Researcher: The target is a DUF2087 domain-containing protein from Streptomycetaceae: MSENAATGPRAVTALFPRGRLTAIPRKTARREQVLVHLSETLFERDRDYSEREVNEALLTVHDDFSALRRHLVIGGHLSRTRDGSSYRRGK

The starting binder is an antibody Fv, numbered sequentially along each chain: VH: EVQLQESGPGLVKPGGSLSLSCAASGFTFDIYSMSWVRQTPERGLEWVAYISPDGSEKYAPSTVKGRFTVSRDNAKNTLYLQMNSLTSEDTAVYYCAAITPVGGPYLLYWGQGTLVTVSS VL: DIQMTQSPASLSASVGDRVTITCRASENILILLAWYQQKPGKSPKLLVYNAKKLQEGVPSRFSGSGSGTDFSLTISSLQPEDFATYYCQHYRKLPDTFGSGTKLEIK

Where do they meet?

Modeller: All structures and outcomes here are computed, not measured. The site spans the target's Phe16–Arg20 loop and nearby helices. Heavy-chain CDR-H3 lies along the loop, both chains meet target Arg18, and light-chain CDR-L1 rests on the helix bearing Glu56, Leu59 and Thr60.

Researcher: What's the predicted binding outcome of light-chain L32F?

Modeller: No meaningful shift. This CDR-L1 leucine rests on target Thr60, and the larger phenylalanine also reaches Arg20 and Leu59. However, heavy-chain Pro105 loses target Arg20 and light-chain Ile31 loses target Glu56, so gains and losses may cancel.

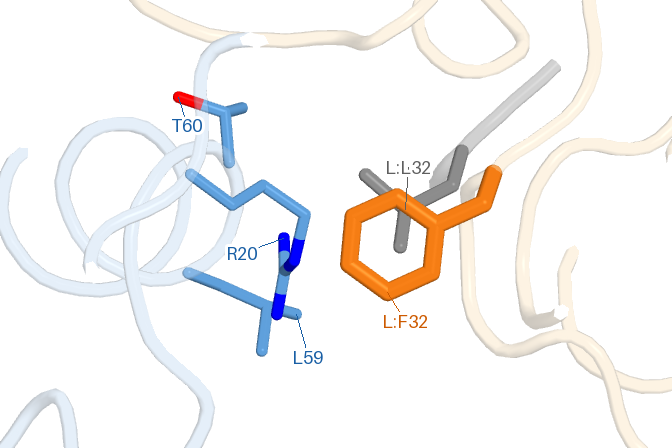
Light-chain L32F with target Arg20, Leu59 and Thr60, showing the old side chain in gray, the new in orange and target residues in blue. The close-ups each come from a single predicted structure, whose polar contacts are dashed; some don't hold up in repeat predictions, and the text doesn't count them.

Researcher: How does heavy-chain D30Q look for binding?

Modeller: Unremarkable, with predicted binding unchanged. The CDR-H1 aspartate forms a salt bridge with target Arg10, which neutral glutamine only grazes. That bridge seems to contribute little.

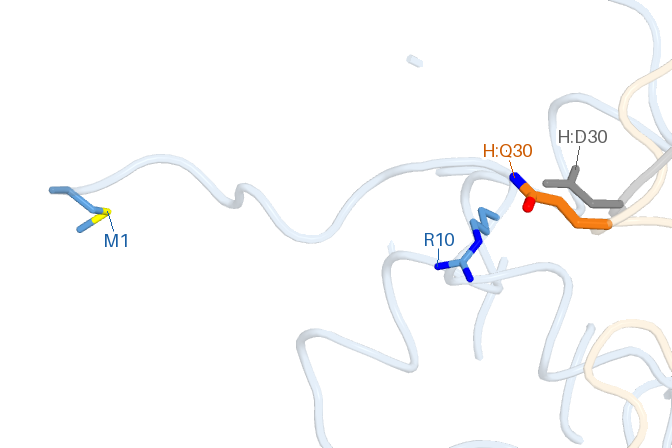
Heavy-chain D30Q with target Met1 and Arg10.

Researcher: Is the heavy-chain S33L mutant expected to bind more tightly than the baseline?

Modeller: No, predicted binding is weaker. This CDR-H1 serine just brushes target Arg18, and with leucine the complex cannot be placed reliably. There may be room only for something small.

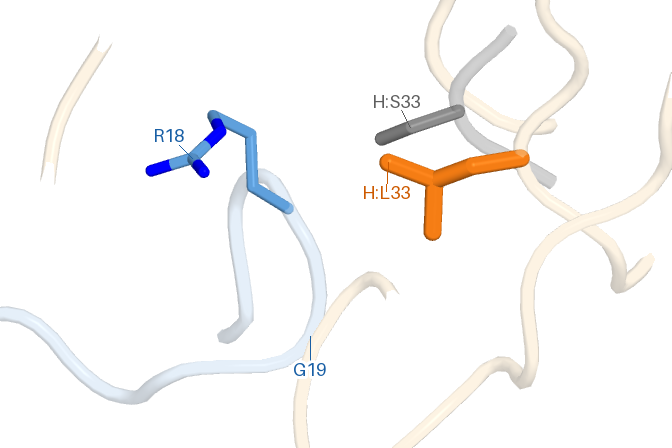
Heavy-chain S33L with target Arg18 and Gly19.

Researcher: Does heavy-chain T100I leave predicted binding unchanged?

Modeller: Yes, essentially. Either side chain at this CDR-H3 position merely skims target Gly19, so losing the hydroxyl probably matters little. Heavy-chain Ile31 picks up target Thr13, without evident benefit.

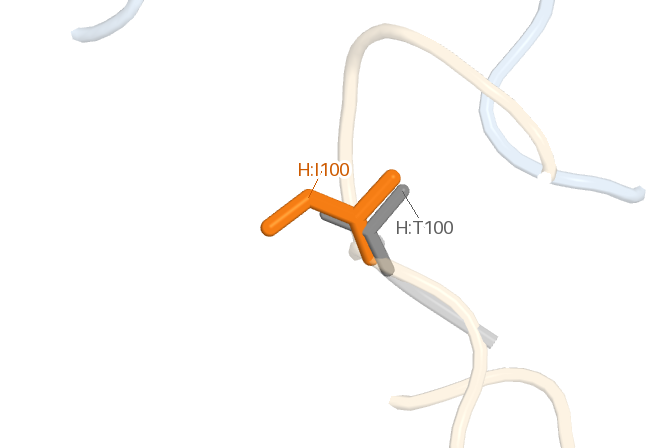
Heavy-chain T100I, with no target residue near enough to draw.

Researcher: Is the light-chain L94D mutant modelled as tighter or looser than the baseline?

Modeller: Looser. The CDR-L3 leucine lies against target Arg18, whereas aspartate gives no dependable binding arrangement. An opposite charge might seem attractive, but arginine also has a hydrocarbon stem, and nonpolar cover may matter more here.

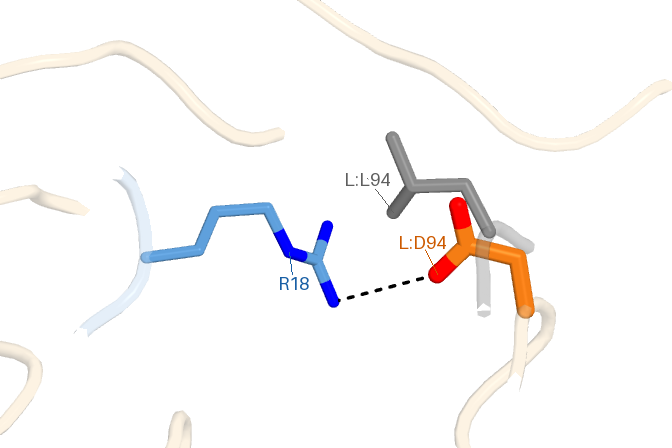
Light-chain L94D with target Arg18.

Researcher: Does light-chain D96L leave binding intact?

Modeller: No, it impairs predicted binding. This CDR-L3 aspartate makes a salt bridge with target Arg18, and the mutant's placement is uncertain. Leucine probably leaves the arginine's enclosed charge without a partner.

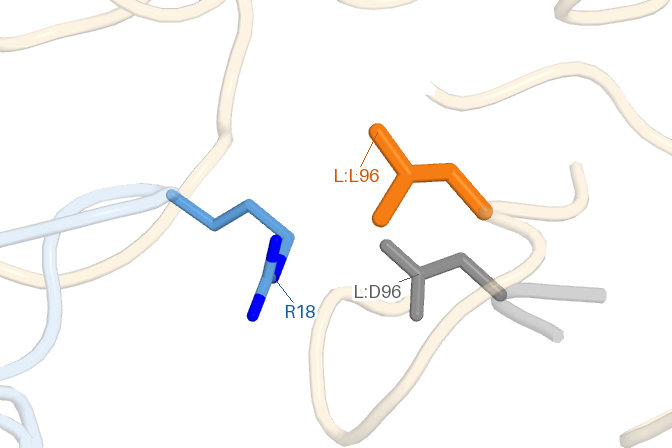
Light-chain D96L with target Arg18.

Researcher: What's the computed outcome of light-chain I31N?

Modeller: A reduction in predicted binding. The CDR-L1 isoleucine leans on target Glu56, and asparagine yields no trustworthy complex. The polar amide may be a poor substitute for branched, nonpolar packing against this helix.

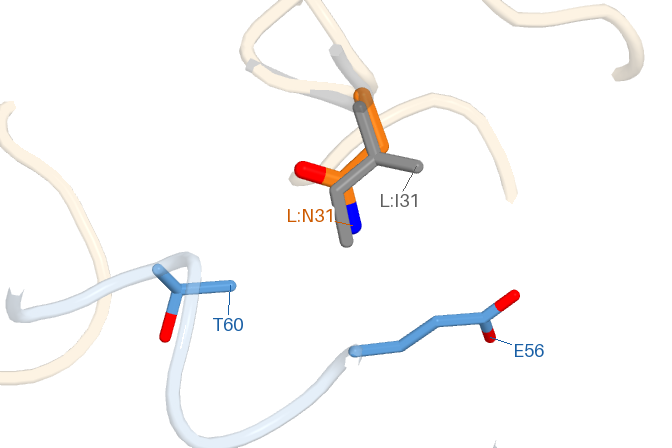
Light-chain I31N with target Glu56 and Thr60.

Researcher: How does heavy-chain D30E look?

Modeller: Predicted binding stays level. Glutamate keeps the charge, yet the salt bridge to target Arg10 goes and no consistent contact replaces it. As with glutamine, the bridge appears dispensable.

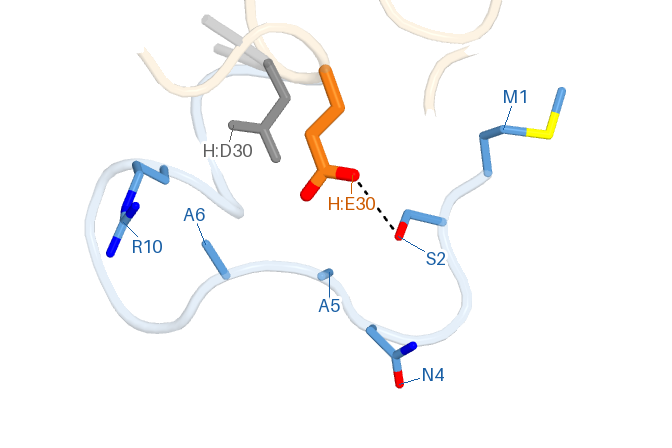
Heavy-chain D30E with target Arg10 and N-terminal residues including Met1 and Ser2.

Researcher: Is heavy-chain P105L predicted to tighten binding?

Modeller: No, to weaken it. This CDR-H3 proline sits against target Arg18 and Arg20, and leucine leaves the docking unresolved. The ring may both fit that space and hold the binder's loop in shape.

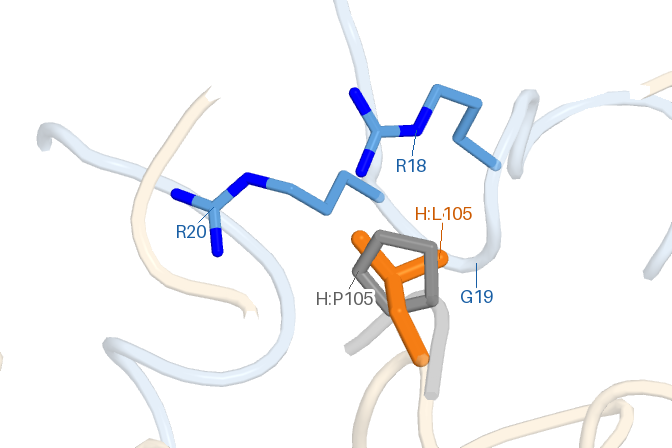
Heavy-chain P105L with target Arg18, Gly19 and Arg20.

Researcher: Does heavy-chain I99L leave binding unchanged?

Modeller: Yes, in the prediction. The CDR-H3 isoleucine touches target Arg18, while its isomer makes no lasting target contact. This part of the arginine's surroundings seems forgiving.

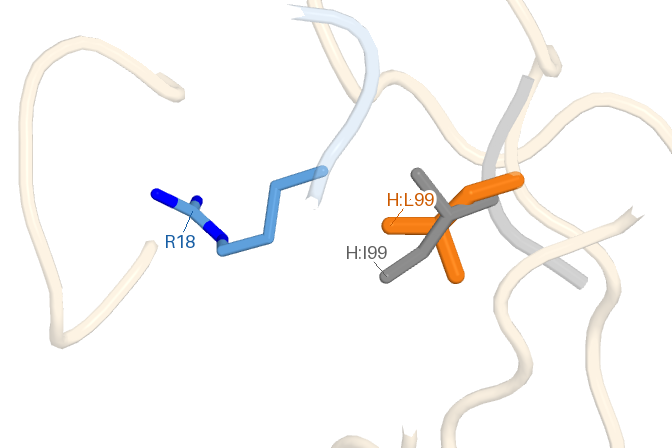
Heavy-chain I99L with target Arg18.

Researcher: Is the light-chain L94R mutant tighter or looser than the baseline?

Modeller: Looser, by prediction. Leucine's packing on target Arg18 gives way to an ill-defined complex. Like charges could repel, but aspartate also fares worse, so lost nonpolar contact is the likelier shared cause.

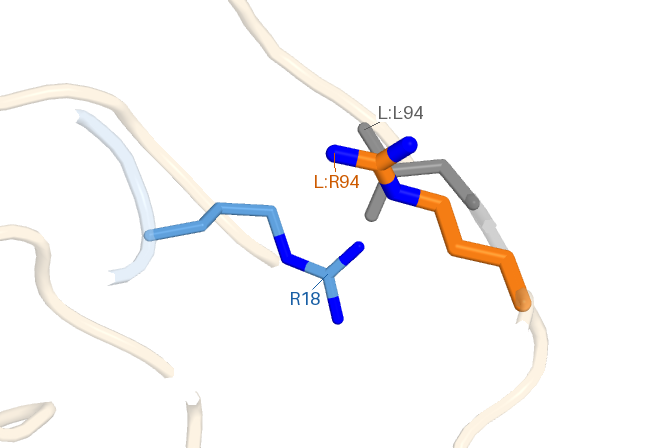
Light-chain L94R with target Arg18.

Researcher: Does heavy-chain P101L leave binding intact?

Modeller: Yes, and predicted binding improves, making this mutant the baseline. Both residues at this CDR-H3 position only graze target Phe16 and Gly19, and heavy-chain Tyr50 loses its hydrogen bond to the target's Arg18 backbone. The contacts don't explain the gain.

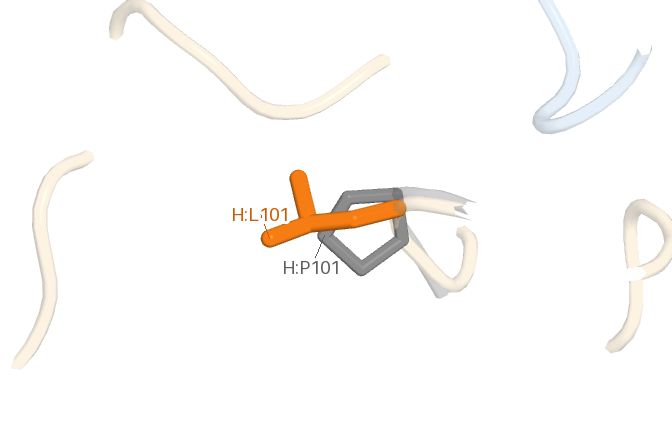
Heavy-chain P101L, with no target residue close enough to show.

Researcher: What's the predicted binding outcome of light-chain R92Y?

Modeller: A large reduction. The CDR-L3 arginine forms a salt bridge with target Asp63, though it also sits near the like-charged Arg20. Tyrosine gives no convincing arrangement. Losing the bridge, or accommodating a ring, may outweigh any relief from repulsion.

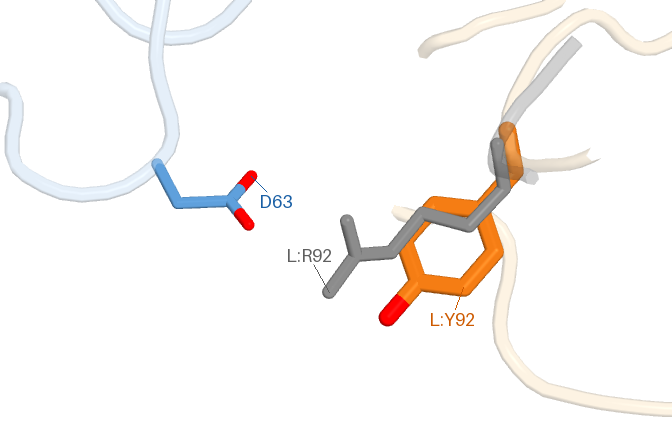
Light-chain R92Y with target Asp63.

Researcher: How does heavy-chain Y50D look for binding?

Modeller: Promising: predicted binding improves greatly, and this becomes the baseline. The CDR-H2 tyrosine lies against target Pro17 and Arg18, now hydrogen-bonding to the Pro17 backbone. Aspartate keeps contact with Arg18 and adds a salt bridge, plausibly satisfying its charge more fully. Elsewhere, heavy-chain Tyr59 meets target Arg18, the heavy-chain Gly104 backbone hydrogen-bonds to target Arg20, and light-chain Leu32 reaches target Leu59. Removing the ring may let the interface settle closer.

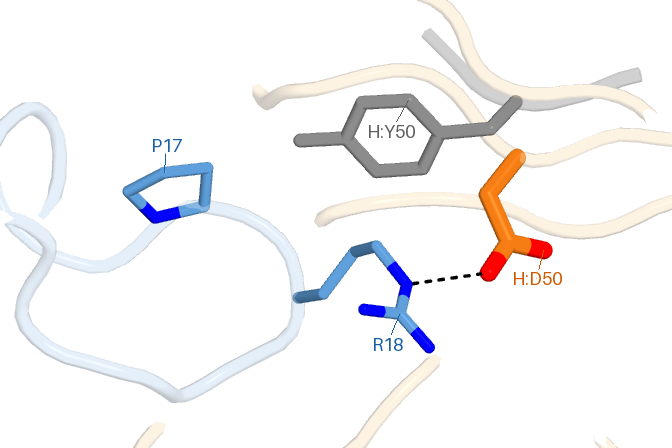
Heavy-chain Y50D with target Pro17 and Arg18.

Researcher: Is the heavy-chain P53Q mutant expected to bind more tightly than the baseline?

Modeller: Yes, it is predicted to, and the change is kept. The CDR-H2 proline hardly meets target Thr13 and Pro17. Glutamine hydrogen-bonds to the backbone of target Thr13 and Phe16, probably helped by its reach and an amide that can both donate and accept.

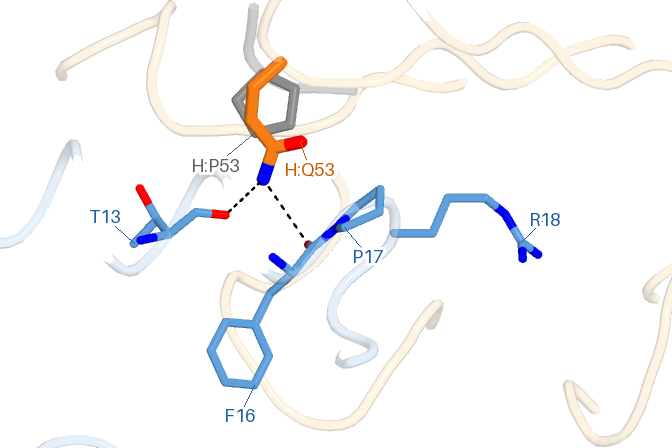
Heavy-chain P53Q with target Thr13, Phe16, Pro17 and Arg18.

Researcher: Does heavy-chain G103T leave binding unchanged?

Modeller: No, predicted binding goes down. Threonine keeps this CDR-H3 glycine's backbone hydrogen bond with target Gly19 and adds packing on Thr60 and Val61. Heavy-chain Val102 also gains target Thr41, and heavy-chain Gly104 a backbone bond to target Gly19. Those additions don't account for the decline; perhaps a branched side chain strains a turn that suits glycine.

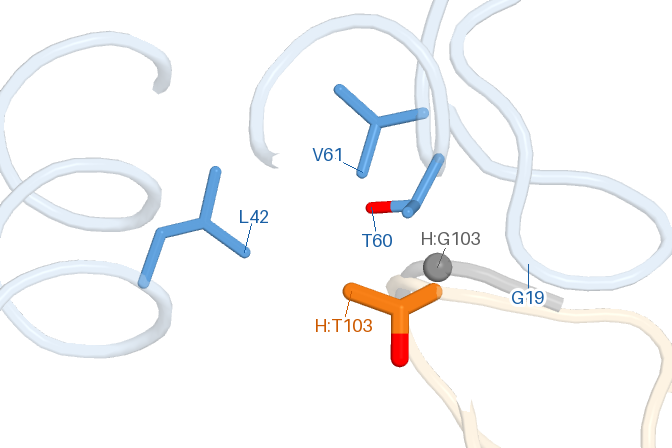
Heavy-chain G103T with target Gly19, Leu42, Thr60 and Val61.

Researcher: Which design comes out best?

Modeller: The one carrying heavy-chain P101L, Y50D and P53Q. Its predicted binding is far better than the start's, with moderate confidence in the interface: VH: EVQLQESGPGLVKPGGSLSLSCAASGFTFDIYSMSWVRQTPERGLEWVADISQDGSEKYAPSTVKGRFTVSRDNAKNTLYLQMNSLTSEDTAVYYCAAITLVGGPYLLYWGQGTLVTVSS VL: DIQMTQSPASLSASVGDRVTITCRASENILILLAWYQQKPGKSPKLLVYNAKKLQEGVPSRFSGSGSGTDFSLTISSLQPEDFATYYCQHYRKLPDTFGSGTKLEIK

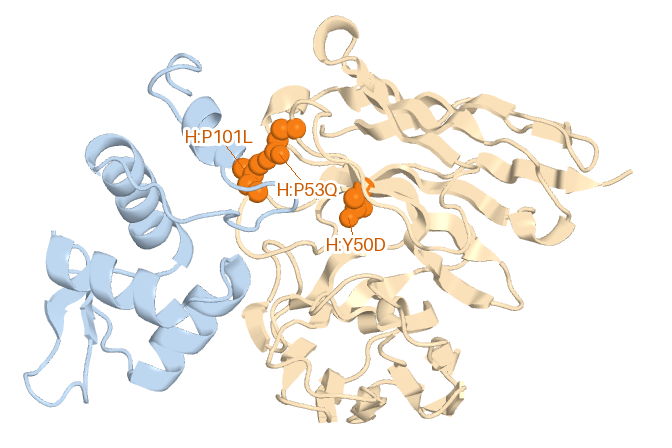
The whole final complex, with the target pale blue, the binder pale orange and side chains differing from the start as orange spheres.

Researcher: What does this target want from a binder?

Modeller: Chiefly, the predictions favor a pocket for target Arg18: aspartates at heavy-chain 50 and light-chain 96 for its charge, light-chain Leu94 and heavy-chain Pro105 for packing, and a small serine at heavy-chain 33.

Around that pocket, they favor heavy-chain Gln53 for bonding to the target backbone, glycine at heavy-chain 103, and nonpolar light-chain Ile31 against the helix. They also prefer heavy-chain Leu101, for unclear reasons, and light-chain Arg92 over tyrosine, although its bridge to target Asp63 is absent from the final model. Heavy-chain 30, 99 and 100 and light-chain 32 tolerate the changes tried.

They argue against either charge at light-chain 94, removing the acid at light-chain 96, and added bulk at heavy-chain 33, 103 or 105. Extra contacts alone do not ensure better predicted binding.